Student: The site features a phenylalanine on a target helix, between leucines and lysines. What are we fitting against it?

Tutor: A nanobody, and the target is a phage protein from Bacillota. Every structure and binding outcome here is computed, not measured.

Student: Then here are the sequences, numbered sequentially rather than by an antibody scheme.

Target: MTTQKPTISGQTQSGFKYVLKKKDLNNFELFEALSELQDNPLLLPKVVLLLLGCEQKKMLYDHVREKDGTVPIEKIEKEITDIFKQVKEIKN

Starting nanobody: EVQLQASGGGLVQAGGSLRLSCAASRSINIFQGFGWYRQAPGKQRELVASIIGYDDTDYPDSVKGRFAISRDNAENTVYLQMNSLKPEDTAVYYCNTEITGVHEFWGQGTQVTVSS

Our template is the best design so far, initially this nanobody. What about mutating its asparagine 96 to glutamate and glutamate 104 to tryptophan, in CDR3?

Tutor: Asn96 has no steady target contact, and Glu104 only grazes target Lys91. The design ranks lower. Neither replacement engages the target, and binder His103 loses its hydrogen bond to target Asn26, suggesting a shifted loop.

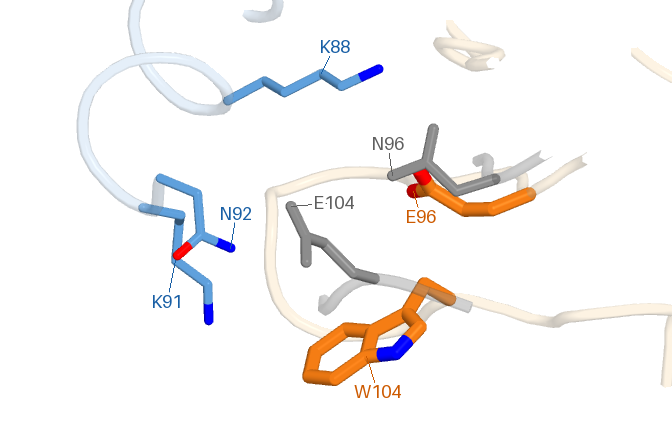
Glutamate 104 to tryptophan and asparagine 96 to glutamate near target Lys88 and Lys91, with old side chains gray, new ones orange and target residues blue. Only one of the repeated predictions is pictured each time, with dashes for its possible hydrogen bonds; only those that persist from model to model count as bonds in the text.

Student: In CDR1, serine 27 to lysine, isoleucine 28 to methionine and asparagine 29 to tyrosine?

Tutor: Ser27 rests against target Gln38, Ile28 brushes it, and Asn29 hydrogen-bonds to the backbone of target Leu34. Predicted affinity falls sharply, and no reliable pose emerges. Longer side chains may crowd this edge.

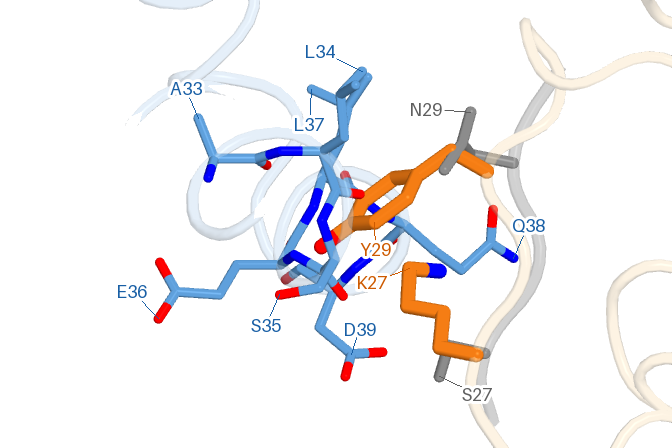
Asparagine 29 to tyrosine and serine 27 to lysine, laid onto the template's pose near target Leu34 and Gln38.

Student: Isoleucine 28 to threonine with phenylalanine 31 to serine?

Tutor: Ile28 is peripheral, but binder Phe31 nestles among target Leu34, Leu37, Leu44, Ile80 and Phe84. This is a much poorer predicted binder, with no dependable placement. Serine probably leaves that greasy pocket empty.

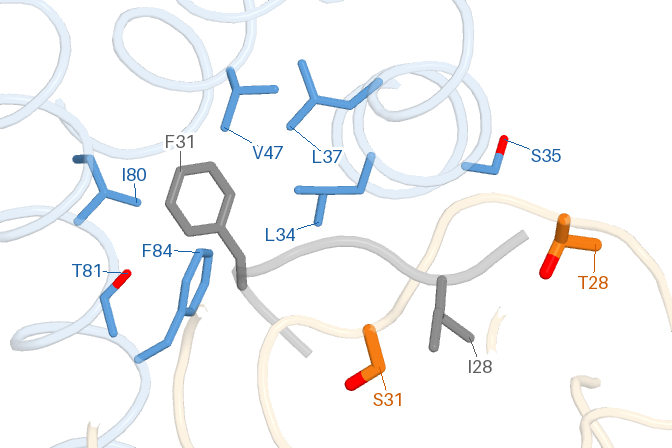
Phenylalanine 31 to serine and isoleucine 28 to threonine, overlaid on the template's pose near target Leu34, Leu37 and Phe84.

Student: And isoleucine 28 to leucine with phenylalanine 31 to glutamate?

Tutor: The same edge contact and pocket are involved. The design ranks far lower, its pose uncertain. Glutamate likely fills the pocket poorly, and burying a charge is costly.

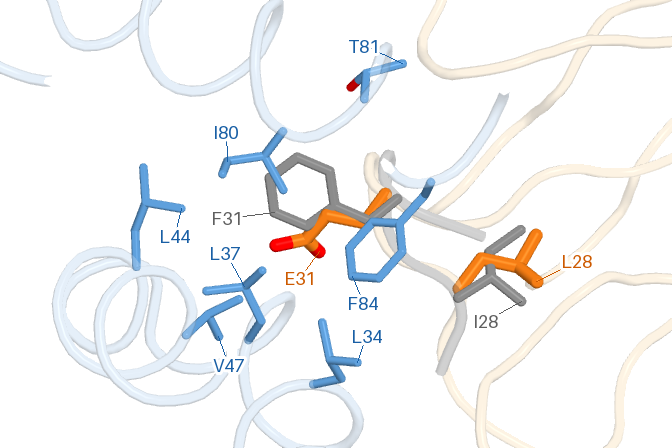
Phenylalanine 31 to glutamate and isoleucine 28 to leucine, overlaid on the template's pose near target Leu37, Leu44 and Ile80.

Student: Isoleucine 30 to histidine and threonine 100 to tryptophan?

Tutor: Ile30 leans on target Glu77. Thr100 hydrogen-bonds to the target's Leu25 backbone and touches its Leu30 and Phe84. The result is far inferior by the score and cannot be placed reliably. Tryptophan lacks the hydroxyl and may be too large.

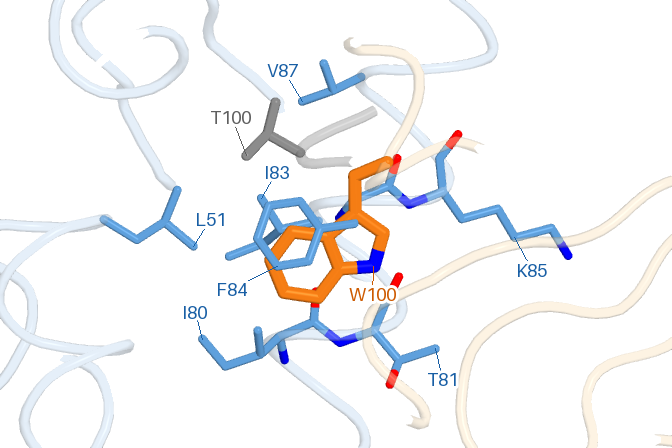
Threonine 100 to tryptophan, laid onto the template's pose near target Ile80, Phe84 and Val87.

Student: Isoleucine 52 to leucine and glycine 53 to asparagine in CDR2, plus glycine 101 to threonine?

Tutor: Ile52 lies across target Thr81, Phe84 and Lys85, and both glycines skim that helix. The design is expected to be a much weaker binder, with no settled pose. The glycines may occupy spaces too tight for side chains.

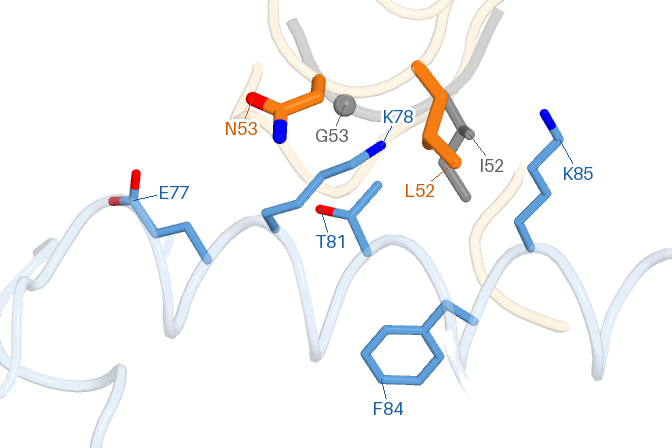
Isoleucine 52 to leucine and glycine 53 to asparagine near target Thr81, Phe84 and Lys85.

Student: Isoleucine 52 to methionine with glycine 101 to arginine?

Tutor: Ile52 covers that helix, and Gly101 passes close to target Lys88 and Lys91. Predicted affinity drops steeply, leaving the pose in doubt. Arginine could bring both crowding and charge repulsion.

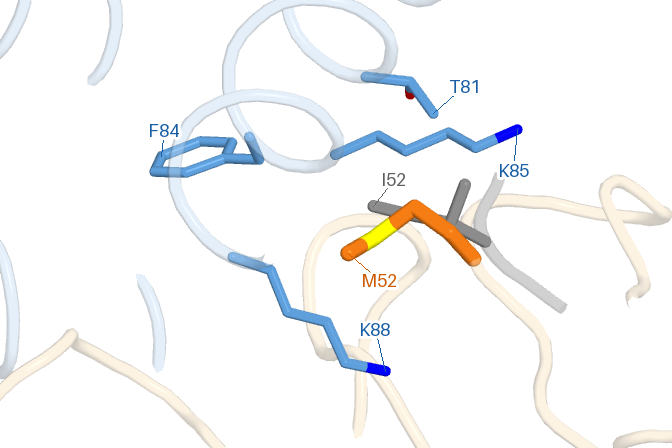
Isoleucine 52 to methionine near target Thr81, Phe84 and Lys85.

Student: Glycine 33 to phenylalanine and threonine 100 to serine?

Tutor: Gly33 makes no steady contact, while Thr100 bonds to the target's Leu25 backbone. This design ranks higher and becomes the template. Ser100 keeps the bond, Phe33 lies against target Lys88, and binder Asp58 gains a salt bridge with target Lys85. The ring may help by covering lysine's nonpolar stem, though neither mutation is tested alone.

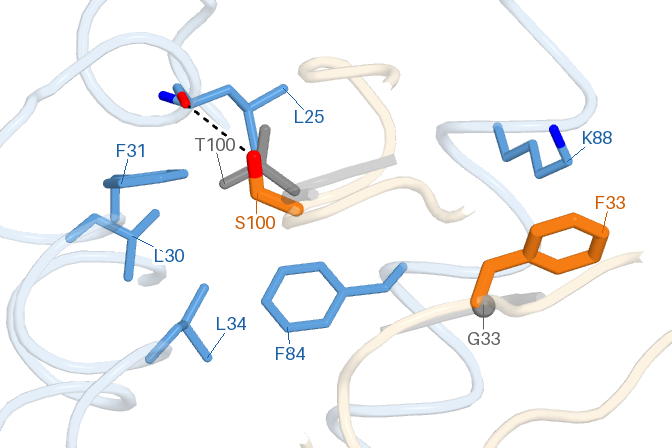
Threonine 100 to serine and glycine 33 to phenylalanine near target Leu25, Phe84 and Lys88.

Student: Glutamate 98 to aspartate, serine 100 to glycine and histidine 103 to glutamine?

Tutor: Glu98 forms a salt bridge with target Lys88, Ser100 holds the backbone bond, and His103 now touches target Phe31. The design is a poorer predicted binder. Those three interactions vanish, which probably outweighs a new bridge from binder Glu104 to target Lys88.

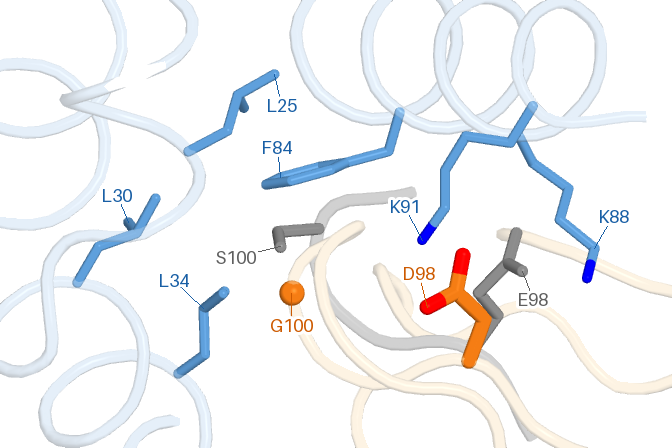
Serine 100 to glycine and glutamate 98 to aspartate near target Leu25, Phe84 and Lys88.

Student: Serine 27 to leucine, aspartate 56 to glutamate and glycine 101 to glutamate?

Tutor: Ser27 now hydrogen-bonds to target Asp39, Asp56 pairs with target Lys78 and Lys85, and Gly101 skims the helix. The design ranks far lower, without a trustworthy pose. A lost hydroxyl or crowding at position 101 could be responsible.

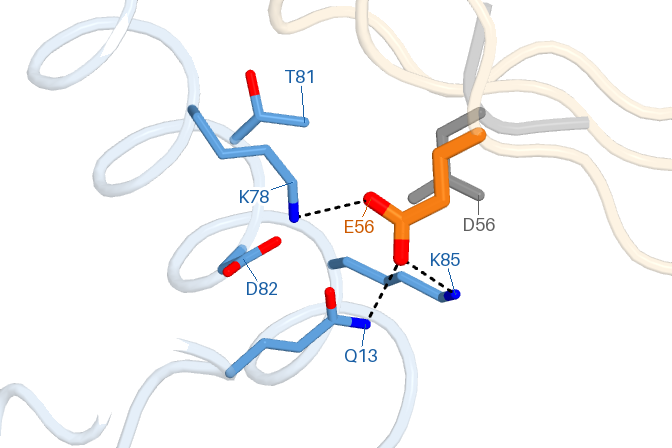
Aspartate 56 to glutamate near target Lys78, Asp82 and Lys85.

Student: Isoleucine 52 to leucine with tyrosine 54 to glutamate?

Tutor: Ile52 contacts target Thr81 and Lys85, and Tyr54 hydrogen-bonds to target Glu77. Predicted affinity falls a long way, and the placement is unreliable. Glutamate would plausibly repel Glu77.

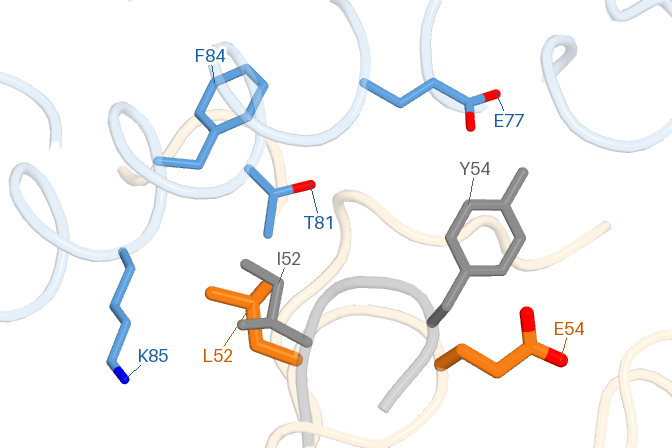
Isoleucine 52 to leucine and tyrosine 54 to glutamate near target Glu77, Thr81 and Lys85.

Student: Isoleucine 99 to serine, valine 102 to tyrosine and histidine 103 to tyrosine?

Tutor: On the target, Ile99 touches Phe31 and Leu34, Val102 touches Leu25 and Lys91, and His103 touches Phe31. The design is expected to be a stronger binder, so it becomes the template. Ser99 keeps only the Phe31 contact, but Tyr102 adds target Asn26. Tyr103 spreads over target Asn26, Asn27, Phe28 and Phe31, hydrogen-bonding to Asn26 and the backbone of the next two. Tyrosine's ring and hydroxyl seem suited to this partly polar surface.

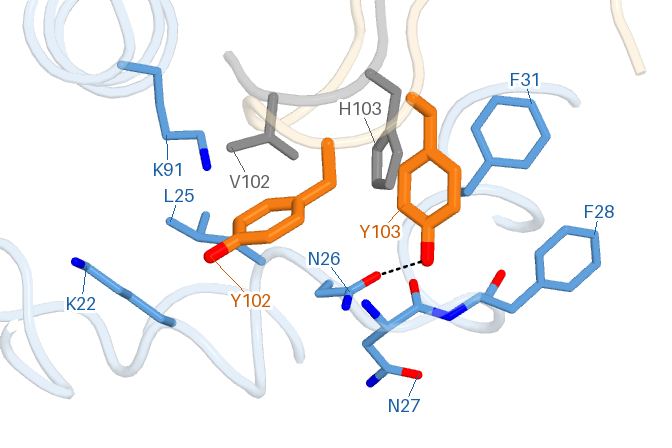
Histidine 103 and valine 102 to tyrosine near target Leu25, Asn26, Phe28 and Phe31.

Student: Isoleucine 52 to serine with tyrosine 54 to glutamate?

Tutor: Ile52 spans target Thr81, Phe84 and Lys85, and Tyr54 still bonds to target Glu77. This is a far poorer predicted binder, with no convincing pose. Lost nonpolar cover may compound the clash of acids.

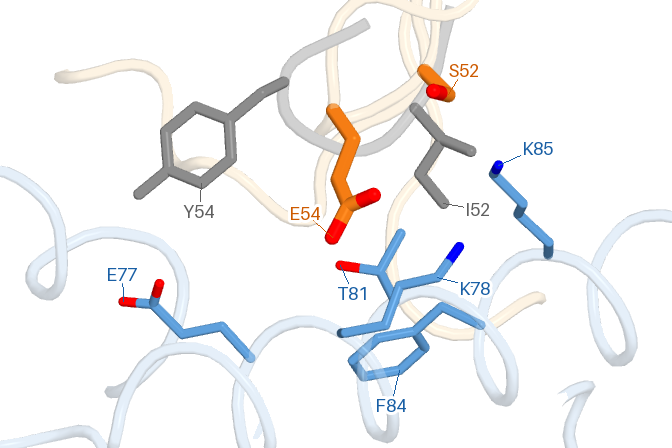
Tyrosine 54 to glutamate and isoleucine 52 to serine near target Glu77, Thr81 and Phe84.

Student: Serine 27 to tyrosine, serine 100 to threonine and tyrosine 102 to aspartate?

Tutor: Ser27 bonds to target Asp39, Ser100 to target Leu25, and Tyr102 covers target Leu25, Asn26 and Lys91. The design ranks much lower. Thr100 keeps its bond, but Tyr27 does not. Asp102 forms a salt bridge with Lys91 while abandoning the other two, and binder Tyr103 also loses Asn26. The charge pair apparently cannot repay those losses.

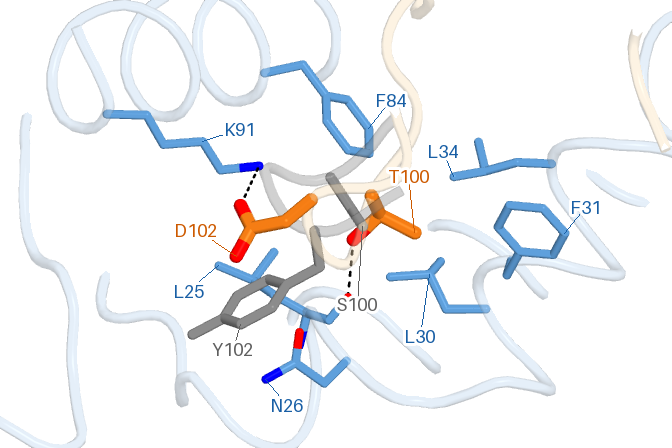
Serine 100 to threonine and tyrosine 102 to aspartate near target Leu25, Asn26 and Lys91.

Student: Serine 27 to aspartate, isoleucine 28 to phenylalanine and phenylalanine 33 to tryptophan?

Tutor: Ser27 bonds to target Asp39, Ile28 brushes target Gln38, and Phe33 rests on target Lys88. By the score, the design is far inferior. The bigger side chains find no new partners, and binder Tyr103 loses target Asn26. Asp27 sits near Asp39, so repulsion probably replaces the hydrogen bond.

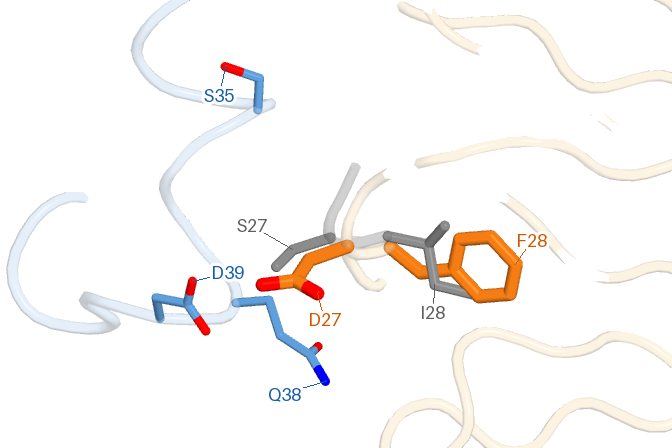
Serine 27 to aspartate and isoleucine 28 to phenylalanine near target Gln38 and Asp39.

Student: Serine 100 to glycine and tyrosine 103 to glutamine?

Tutor: Together these residues hold the target from Leu25 through Phe28. Predicted affinity plunges, and no pose is dependable. Removing both hydroxyls and the ring likely loosens CDR3's grip.

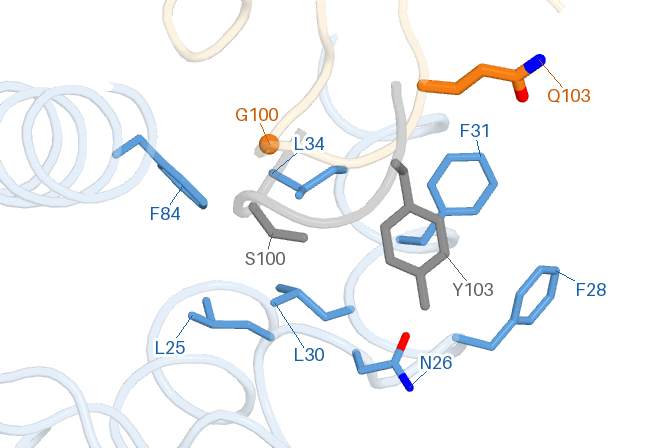
Tyrosine 103 to glutamine and serine 100 to glycine near target Leu25, Asn26 and Phe28.

Student: Asparagine 29 to serine and serine 100 to threonine?

Tutor: They hydrogen-bond to the target backbone, at Leu34 and Leu25 respectively. The design is superior by the score and becomes the template. Both bonds persist, Thr100 adds target Leu30, and binder Gln32 gains a hydrogen bond to target Ser35. The fit may be snugger, but threonine at 100 also appears in lower-ranking designs, so it cannot claim the credit alone.

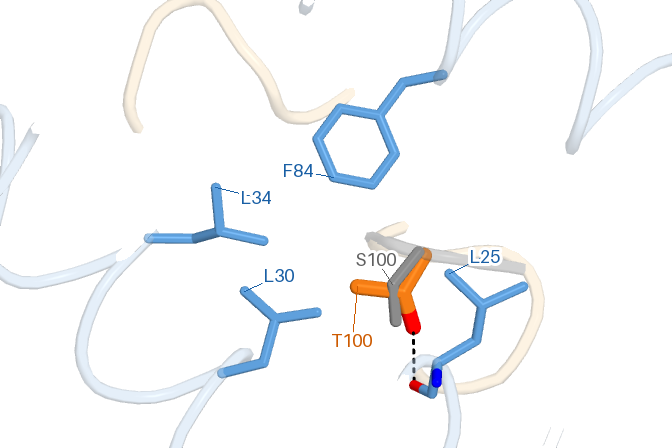
Serine 100 to threonine near target Leu25, Leu30 and Phe84.

Student: Serine 29 to threonine with isoleucine 52 to histidine?

Tutor: Ser29 bonds to the target's Leu34 backbone, and Ile52 contacts target Thr81 and Lys85. The design is expected to be a much weaker binder. Thr29 loses the bond, His52 loses Thr81, and binder Gln32 lets go of the target. Both positions seem sensitive to shape.

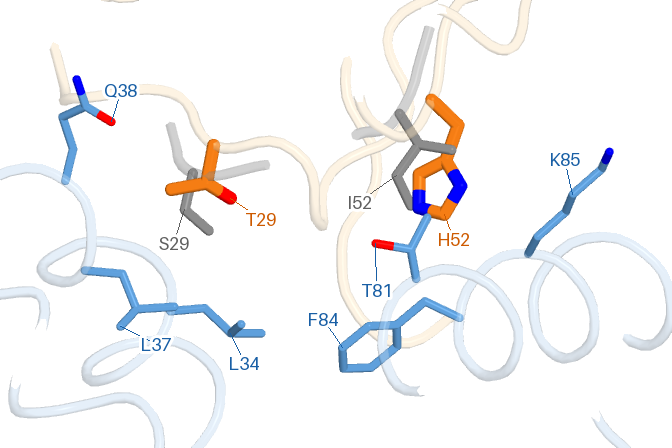
Isoleucine 52 to histidine and serine 29 to threonine near target Leu34, Thr81 and Lys85.

Student: Which design is best overall?

Tutor: The template carrying Ser29, Phe33, Ser99, Tyr102 and Tyr103, with Thr100 restored. It ranks far above the start, and its predicted interface is confident.

Final nanobody: EVQLQASGGGLVQAGGSLRLSCAASRSISIFQFFGWYRQAPGKQRELVASIIGYDDTDYPDSVKGRFAISRDNAENTVYLQMNSLKPEDTAVYYCNTESTGYYEFWGQGTQVTVSS

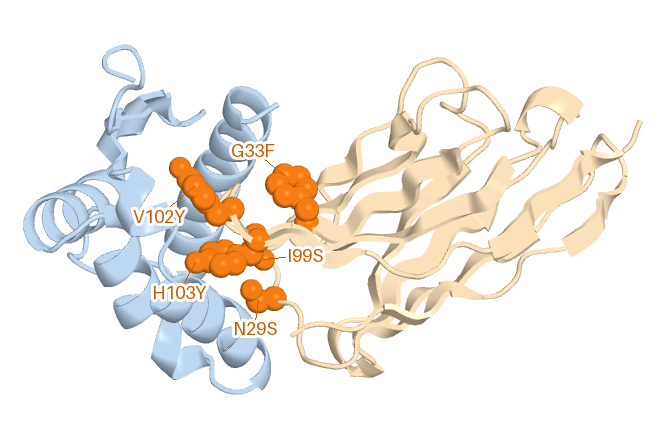
The final complex, with the target pale blue, the binder pale orange and side chains that differ from the start as orange spheres.

Student: So what does this target want from a binder?

Tutor: The predictions favor a nonpolar center with well-placed hydrogen bonds around it, though grouped mutations leave individual roles uncertain. On the binder, that means Phe31 in the leucine-lined pocket, Ile52 on the target's Thr81 helix, and tyrosines at 102 and 103 beside the target's Asn26 loop. Small hydroxyl side chains suit positions 27, 29 and 100, with serine favored at the first two. Phe33, Asp56 and Glu98 complement target Lys85 and Lys88.

The predictions disfavor small or charged residues in the pocket, bulk at 100, replacing Ile52 or Gly101, and acids facing target Asp39 or Glu77.